Nanobody substitutions against a DUF3297 family protein

The target, a DUF3297 family protein from Sphingomonadaceae, poses a problem of mixed chemistry. The site spans strands, loops and a short stretch of helix, and intersperses hydrophobic side chains with acids, bases and amides. A binder has to cover the nonpolar patches without leaving polar groups buried and unpaired.

Target sequence: MADKKPLPDRLSLDPRSPHFDNEVLQHGVGIRFNGKEKINVEEYCISEGWIRMAVGKSRDRHGNPMTIKMNGAVEPFYEGDEKGPGEDAEA

Starting nanobody: QVQLQESGGGLVQAGGSLRLSCAVSGIIFDDYYFYWYRQAPGKQRELVAIISTYGDTLYADSAKGRFTISRDNTKNTVYLQMDNLKPEDTAVYYCNALLLGGNYWGQGTQVTVSS

Predicted starting complex, target first:
Amino acid sequence: MADKKPLPDRLSLDPRSPHFDNEVLQHGVGIRFNGKEKINVEEYCISEGWIRMAVGKSRDRHGNPMTIKMNGAVEPFYEGDEKGPGEDAEA
Amino acid sequence: QVQLQESGGGLVQAGGSLRLSCAVSGIIFDDYYFYWYRQAPGKQRELVAIISTYGDTLYADSAKGRFTISRDNTKNTVYLQMDNLKPEDTAVYYCNALLLGGNYWGQGTQVTVSS
Repeated sequence: MADKKPLPDRLSLDPRSPHFDNEVLQHGVGIRFNGKEKINVEEYCISEGWIRMAVGKSRDRHGNPMTIKMNGAVEPFYEGDEKGPGEDAEA
Repeated sequence: QVQLQESGGGLVQAGGSLRLSCAVSGIIFDDYYFYWYRQAPGKQRELVAIISTYGDTLYADSAKGRFTISRDNTKNTVYLQMDNLKPEDTAVYYCNALLLGGNYWGQGTQVTVSS
């Protein structure tokens, strides 16, 4: 199995972002925010203490998804390799 | 439940074309980034293409100029158009829906390119 890099301070799903990192993302990354697992997170930053989440299907005037930034304690973790504990094709 | 169902794989002669489809249910399709990966026997899984929620695309060097990823948000379906296929494209191709905190994979579809 490929070795995993340390989880970065900031990570984005947007392939145009300077914080995009497919080597990290391909392993599945989970987010604990204020001690609770969160889904639908598009970007996080540990040192600044925030996550950015999608807000449904809304788009801004430039066609970008509407997101909100929530401040709090961010703890990313690898969900395991291909099928880490509690993560596979889950509902 | 979340389901990603790939289809469109099969046997094709070198130089031929295939279009893979990934039908998605159980998630809000518009919110997800979609990835195609492939894995040949004895090799590590490799990225082929990415499409963002905005429709921006990124391709691995091996796919550039030959493969096109697209999404149809009205049909909740992701596509991979593969043209000018080569024997080295032979692999199982996987559809992946990704957000941080949400990571879903299909079962894969076999693509076999004969010389």

Every structure and outcome here is a computed prediction, and no affinity has been measured. Residues are numbered sequentially along each chain, not by an antibody scheme. Substitutions are always in the binder, and each variant is built on the incumbent, the best design so far. The first incumbent is the starting nanobody, which cannot be placed on the target with confidence.

Variant 1. The D31K/L100I/G102S variant is predicted to engage the target more strongly than the starting nanobody does. A defined pose appears, with I100 in CDR3 nestled among target L13, V29, I31, V41 and Y44 and hydrogen bonded, backbone to backbone, with V41. K31 in CDR1 only grazes target N40, A54 and G56, while S102 in CDR3 brushes I39 and E79. The gain cannot be assigned to any one substitution, and all three carry forward.

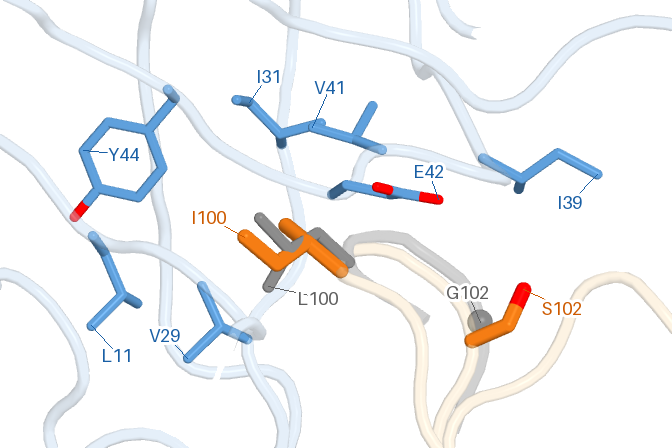
L100I and G102S near target V29, I31, I39, V41 and Y44, with old side chains in gray, new ones in orange and target residues in blue. Only one of the repeated predictions is pictured each time, with dashes for its possible hydrogen bonds; the description keeps to bonds found in a majority of the models.

Variant 2. Binding is evaluated for L99G/I100L/N103R, all in CDR3, which is predicted to hurt it. No reliable pose remains. In the incumbent, L99 rests against target L13 and N40, I100 fills the hydrophobic cluster and N103 touches target G28. Glycine removes a side chain and loosens the loop, a plausible cause, though the three changes are not separated here. The incumbent stays.

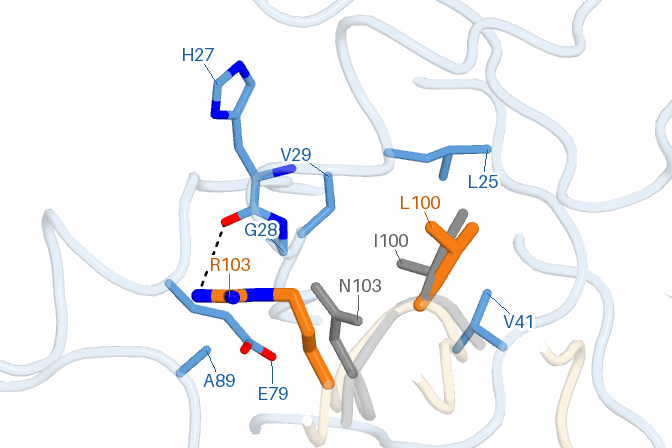
I100L and N103R, with target L25, H27, G28, V29 and V41.

Variant 3. Model output for Y35R/I100L indicates improved binding. In CDR1, R35 trades the tyrosine's contact with target F20 for a hydrogen bond to the backbone of target L25. L100 meets the same hydrophobic residues as isoleucine and extends the backbone pairing to target N40 as well as V41. Elsewhere, binder K31, Y32 and D56 gain contacts with target A54, N40 and R16, respectively, while binder Y37 loses its bond to target N22 and binder I50 leaves P15. Either substitution could be responsible, and both are kept.

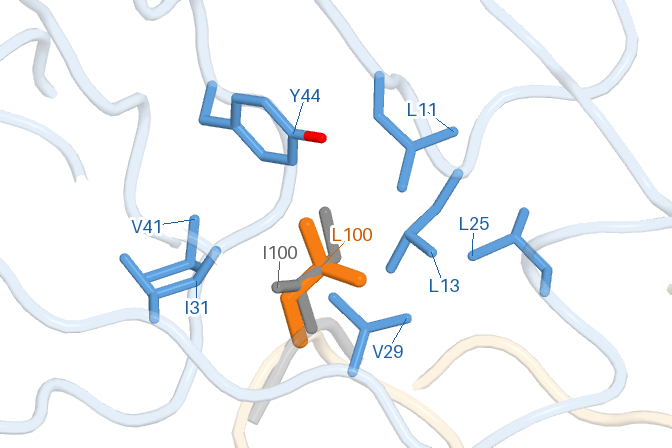
I100L among target L11, L13, V29, I31, V41 and Y44.

Variant 4. The D56Y variant is predicted to engage the target more strongly than the incumbent does. This CDR2 aspartate forms a salt bridge with target R16 but also sits near the like charge of target D14. Tyrosine lies against P15 and R16 and hydrogen bonds to the latter, and framework L47 picks up target N22. A neutral ring may help by holding the arginine without repelling the acid. Y56 carries forward.

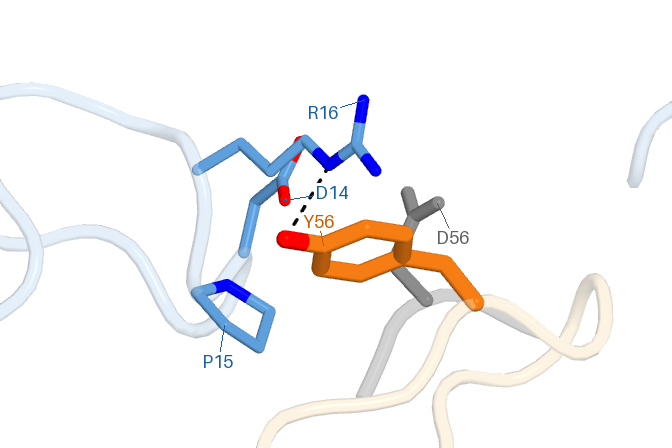
D56Y beside target D14, P15 and R16.

Variant 5. Binding is evaluated for K31N, and the prediction is that it helps. Lysine leans on target A54 and G56, whereas asparagine keeps A54 and hydrogen bonds to the G56 backbone. Binder I28 also reaches that glycine, although framework Y37 and L47 lose contact with target Q26 and N22. A short amide seems to suit this exposed backbone better than a long, flexible cation. N31 joins the incumbent.

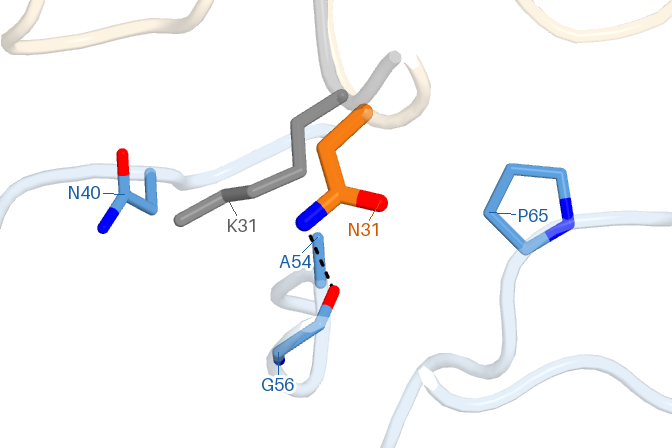
K31N, with target N40, A54, G56 and P65.

Variant 6. Model output for Y54R/Y56R/S102D shows essentially unaltered binding. In CDR2, R54 touches target N64 as tyrosine does, while R56 gives up target P15 and brings a positive charge alongside target R16. D102 keeps the serine's hydrogen bond to the target N40 backbone, loses a second bond to that residue and adds contact with I39. Gains and losses may be cancelling. None of the three is adopted from this variant.

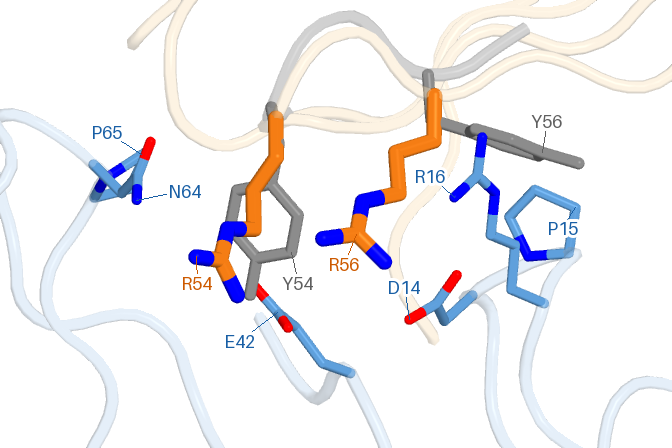
Y54R and Y56R, with target D14, P15, R16 and N64.

Variant 7. The I28M/Y33P/I50G variant is predicted to engage the target far less strongly than the incumbent does. Its placement becomes uncertain. Three sets of contacts are disturbed at once: CDR1 I28 with target G56 and K57, CDR1 Y33 with target L13, D14 and E42, and CDR2 I50 with target F20. Proline and glycine strip away bulk and may also distort the backbone, but the blame cannot be divided. The incumbent stays.

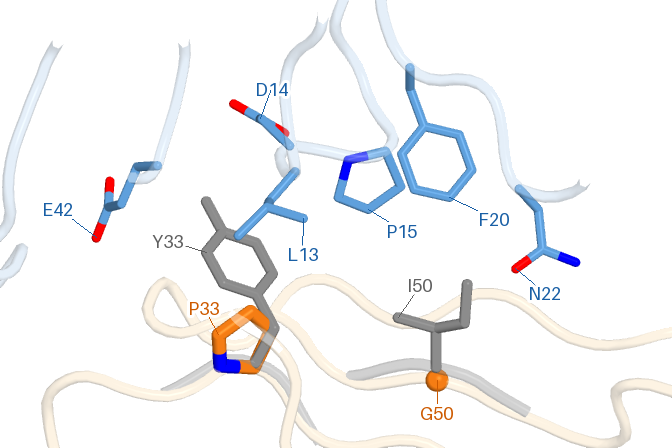
Y33P and I50G, with target L13, D14, F20 and E42.

Variant 8. Binding is evaluated for L99F, which is expected to hurt it. Phenylalanine keeps the leucine's contacts with target L13, N40 and E42 and adds V41 and A54. Binder N31 also gains target R59 and P65, and binder Y37 regains Q26. However, neighboring L100 loses its backbone bond to target N40, suggesting that the ring nudges CDR3 out of its strand pairing. More contact need not mean a better fit, and L99 is retained.

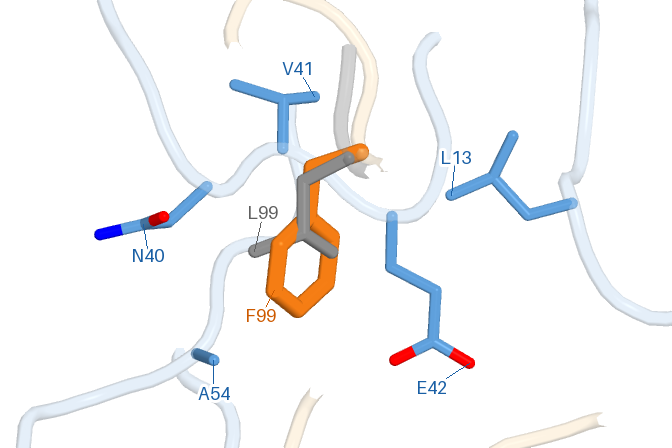
L99F, with target L13, N40, V41, E42 and A54.

Variant 9. Model output for I28T indicates impaired binding. Isoleucine spans target G56 and K57, while the smaller, more polar threonine reaches only K57. Renewed contact between binder Y37 and target Q26 does not make up the difference. This loop appears to favor the larger nonpolar cover, so I28 stays.

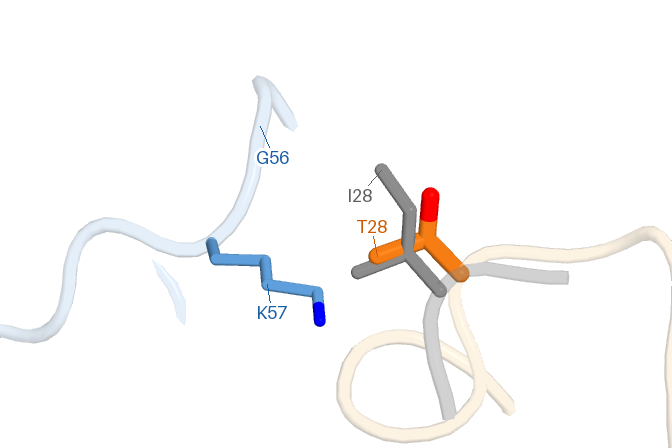
I28T beside target G56 and K57.

Variant 10. The Y33K variant is predicted to engage the target far less strongly than the incumbent does. No dependable pose survives. Tyrosine lies across target L13, D14 and E42 and hydrogen bonds to E42. Lysine might look suited to the two acids, but charge apparently cannot replace a broad ring carrying a well-placed hydroxyl. Y33 is retained.

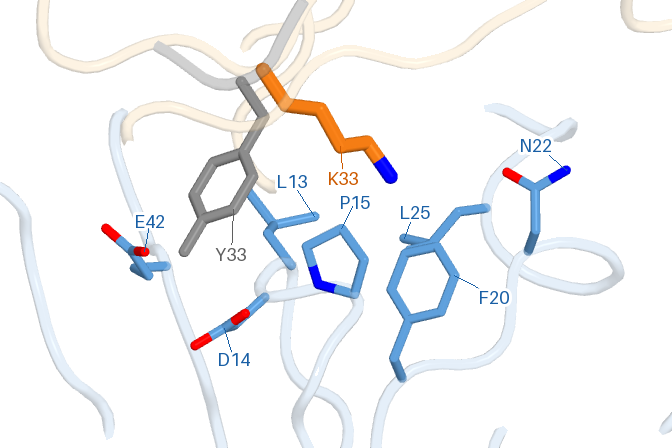
Y33K, with target L13, D14, P15 and E42.

Variant 11. Binding is evaluated for G101Y, which is predicted to hurt it severely. The complex can no longer be modelled with confidence. In the incumbent, this CDR3 glycine makes a backbone hydrogen bond with target V29. That close approach probably leaves no room for a ring, or needs a backbone shape that glycine adopts more easily. G101 stays.

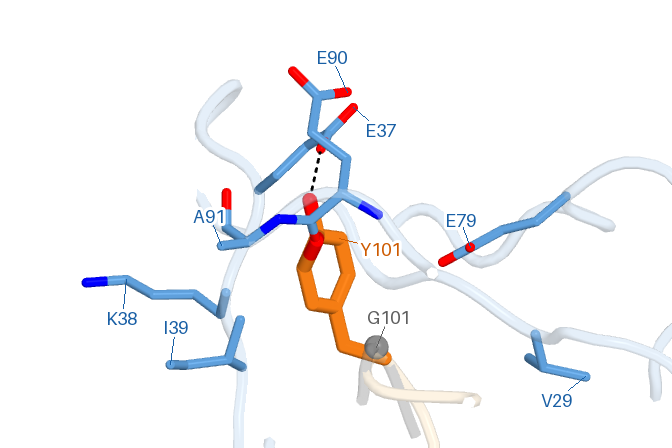
G101Y, with target V29, K38, I39 and E79.

Variant 12. Model output for Y54R, now on its own, indicates improved binding. Both side chains touch target N64, so the local contacts do not explain the gain. Elsewhere, framework Y37 recovers its hydrogen bond to target N22 and L47 settles against the same residue, while binder Y56 leaves target P15. R54 carries forward. Its benefit here suggests that Y56R, S102D or both offset it in variant 6.

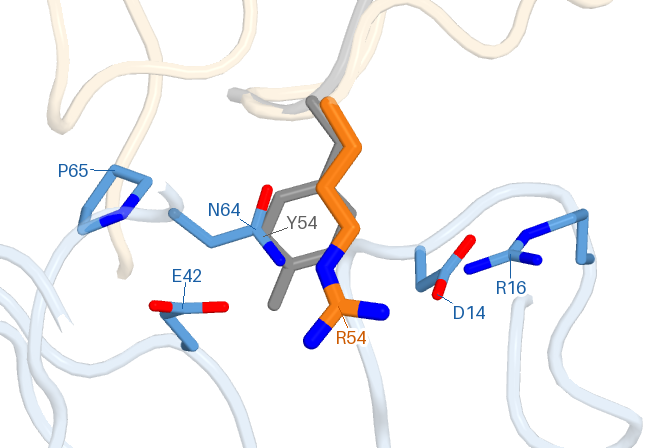
Y54R, with target D14, R16, E42, N64 and P65.

Variant 13. The L99G variant is predicted to engage the target far less strongly than the incumbent does. Leucine rests on target N40, whereas glycine only skims L13 and V41. Binder Y32, Y33 and L100 gain contacts with target N40, P15 and E43, respectively, without compensating. Read with L99F, this suggests that a medium-sized side chain best supports the loop, and it makes L99G a likely contributor in variant 2. The incumbent stays.

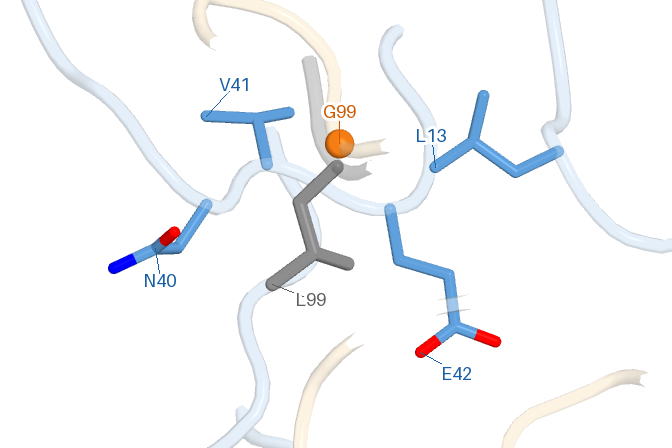
L99G, with target L13, N40, V41 and E42.

Variant 14. Binding is evaluated for Y56D, which is predicted neither to help nor to hurt appreciably. Aspartate replaces the tyrosine's hydrogen bond to target R16 with a salt bridge, again close to target D14, and binder Y37 loses its bond to target N22. The advantage of tyrosine in variant 4 thus seems to depend on context, perhaps on the P15 contact that this incumbent lacks. Y56 is retained.

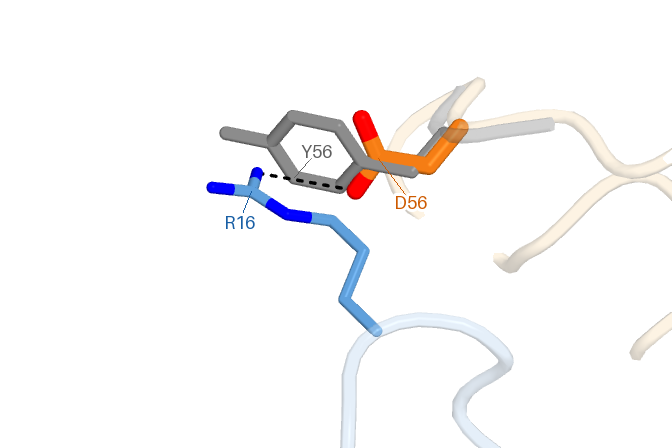
Y56D beside target R16.

Variant 15. Model output for L58W indicates impaired binding. This CDR2 leucine bridges target P15 and F20, but tryptophan touches only P15, and the bond from binder Y37 to target N22 disappears. The rigid indole may be too bulky to settle against both residues. L58 stays.

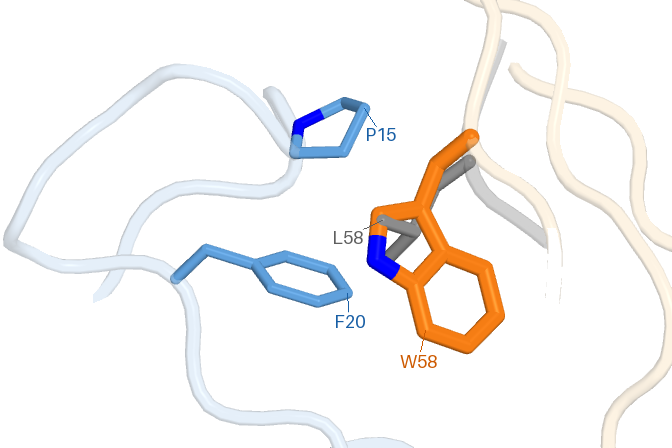
L58W beside target P15 and F20.

Variant 16. The Y33N variant is predicted to engage the target far less strongly than the incumbent does. Asparagine hydrogen bonds to the target L13 backbone but forfeits the ring's packing against L13, D14 and E42 and its bond to E42. Binder Y37 and L47 both lose target N22. As with lysine, polarity alone appears a poor replacement for tyrosine, and the substitution is dropped.

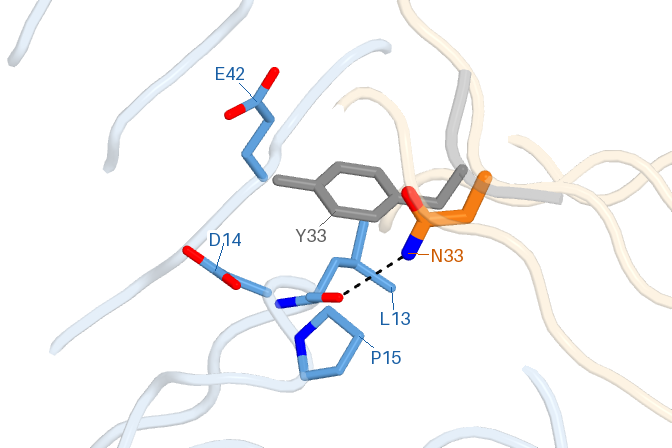
Y33N, with target L13, D14, P15 and E42.

The best design overall is variant 12, which has a confidently modelled interface and is predicted to bind far better than the start. Its net substitutions are D31N/Y35R/Y54R/D56Y/G102S, with position 100 back at the original leucine.

Final sequence: QVQLQESGGGLVQAGGSLRLSCAVSGIIFDNYYFRWYRQAPGKQRELVAIISTRGYTLYADSAKGRFTISRDNTKNTVYLQMDNLKPEDTAVYYCNALLLGSNYWGQGTQVTVSS

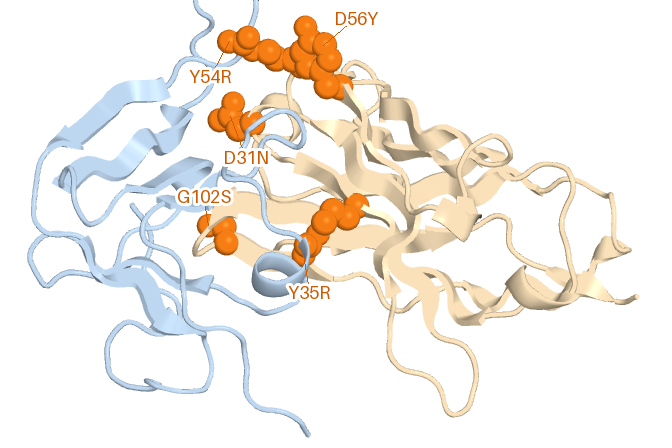
The final complex, with the target in pale blue, the binder in pale orange and side chains that differ from the start as orange spheres.

The predictions favor a CDR3 that pairs its backbone with target V29, N40 and V41. It needs an aliphatic side chain at 100 for the cluster of target L13, V29, I31, V41 and Y44, flanked by leucine at 99 and glycine at 101. In CDR1, they favor tyrosine at 33 across target L13, D14 and E42, isoleucine at 28 over the target's G56 and K57, and asparagine at 31 for the backbone of that loop.

Around this core, binder I50 and L58 cover target F20, and arginine is preferred to tyrosine at 54 for reasons that remain unclear. Position 56 accepts tyrosine or aspartate as a partner for target R16. Binder R35 bonding to the target L25 backbone and binder D30 pairing with target R59 are modelled but never tested alone. The changes to avoid, by these predictions, are losing the ring at 33, shrinking 28 or 99, and putting large aromatics at 58, 99 or 101.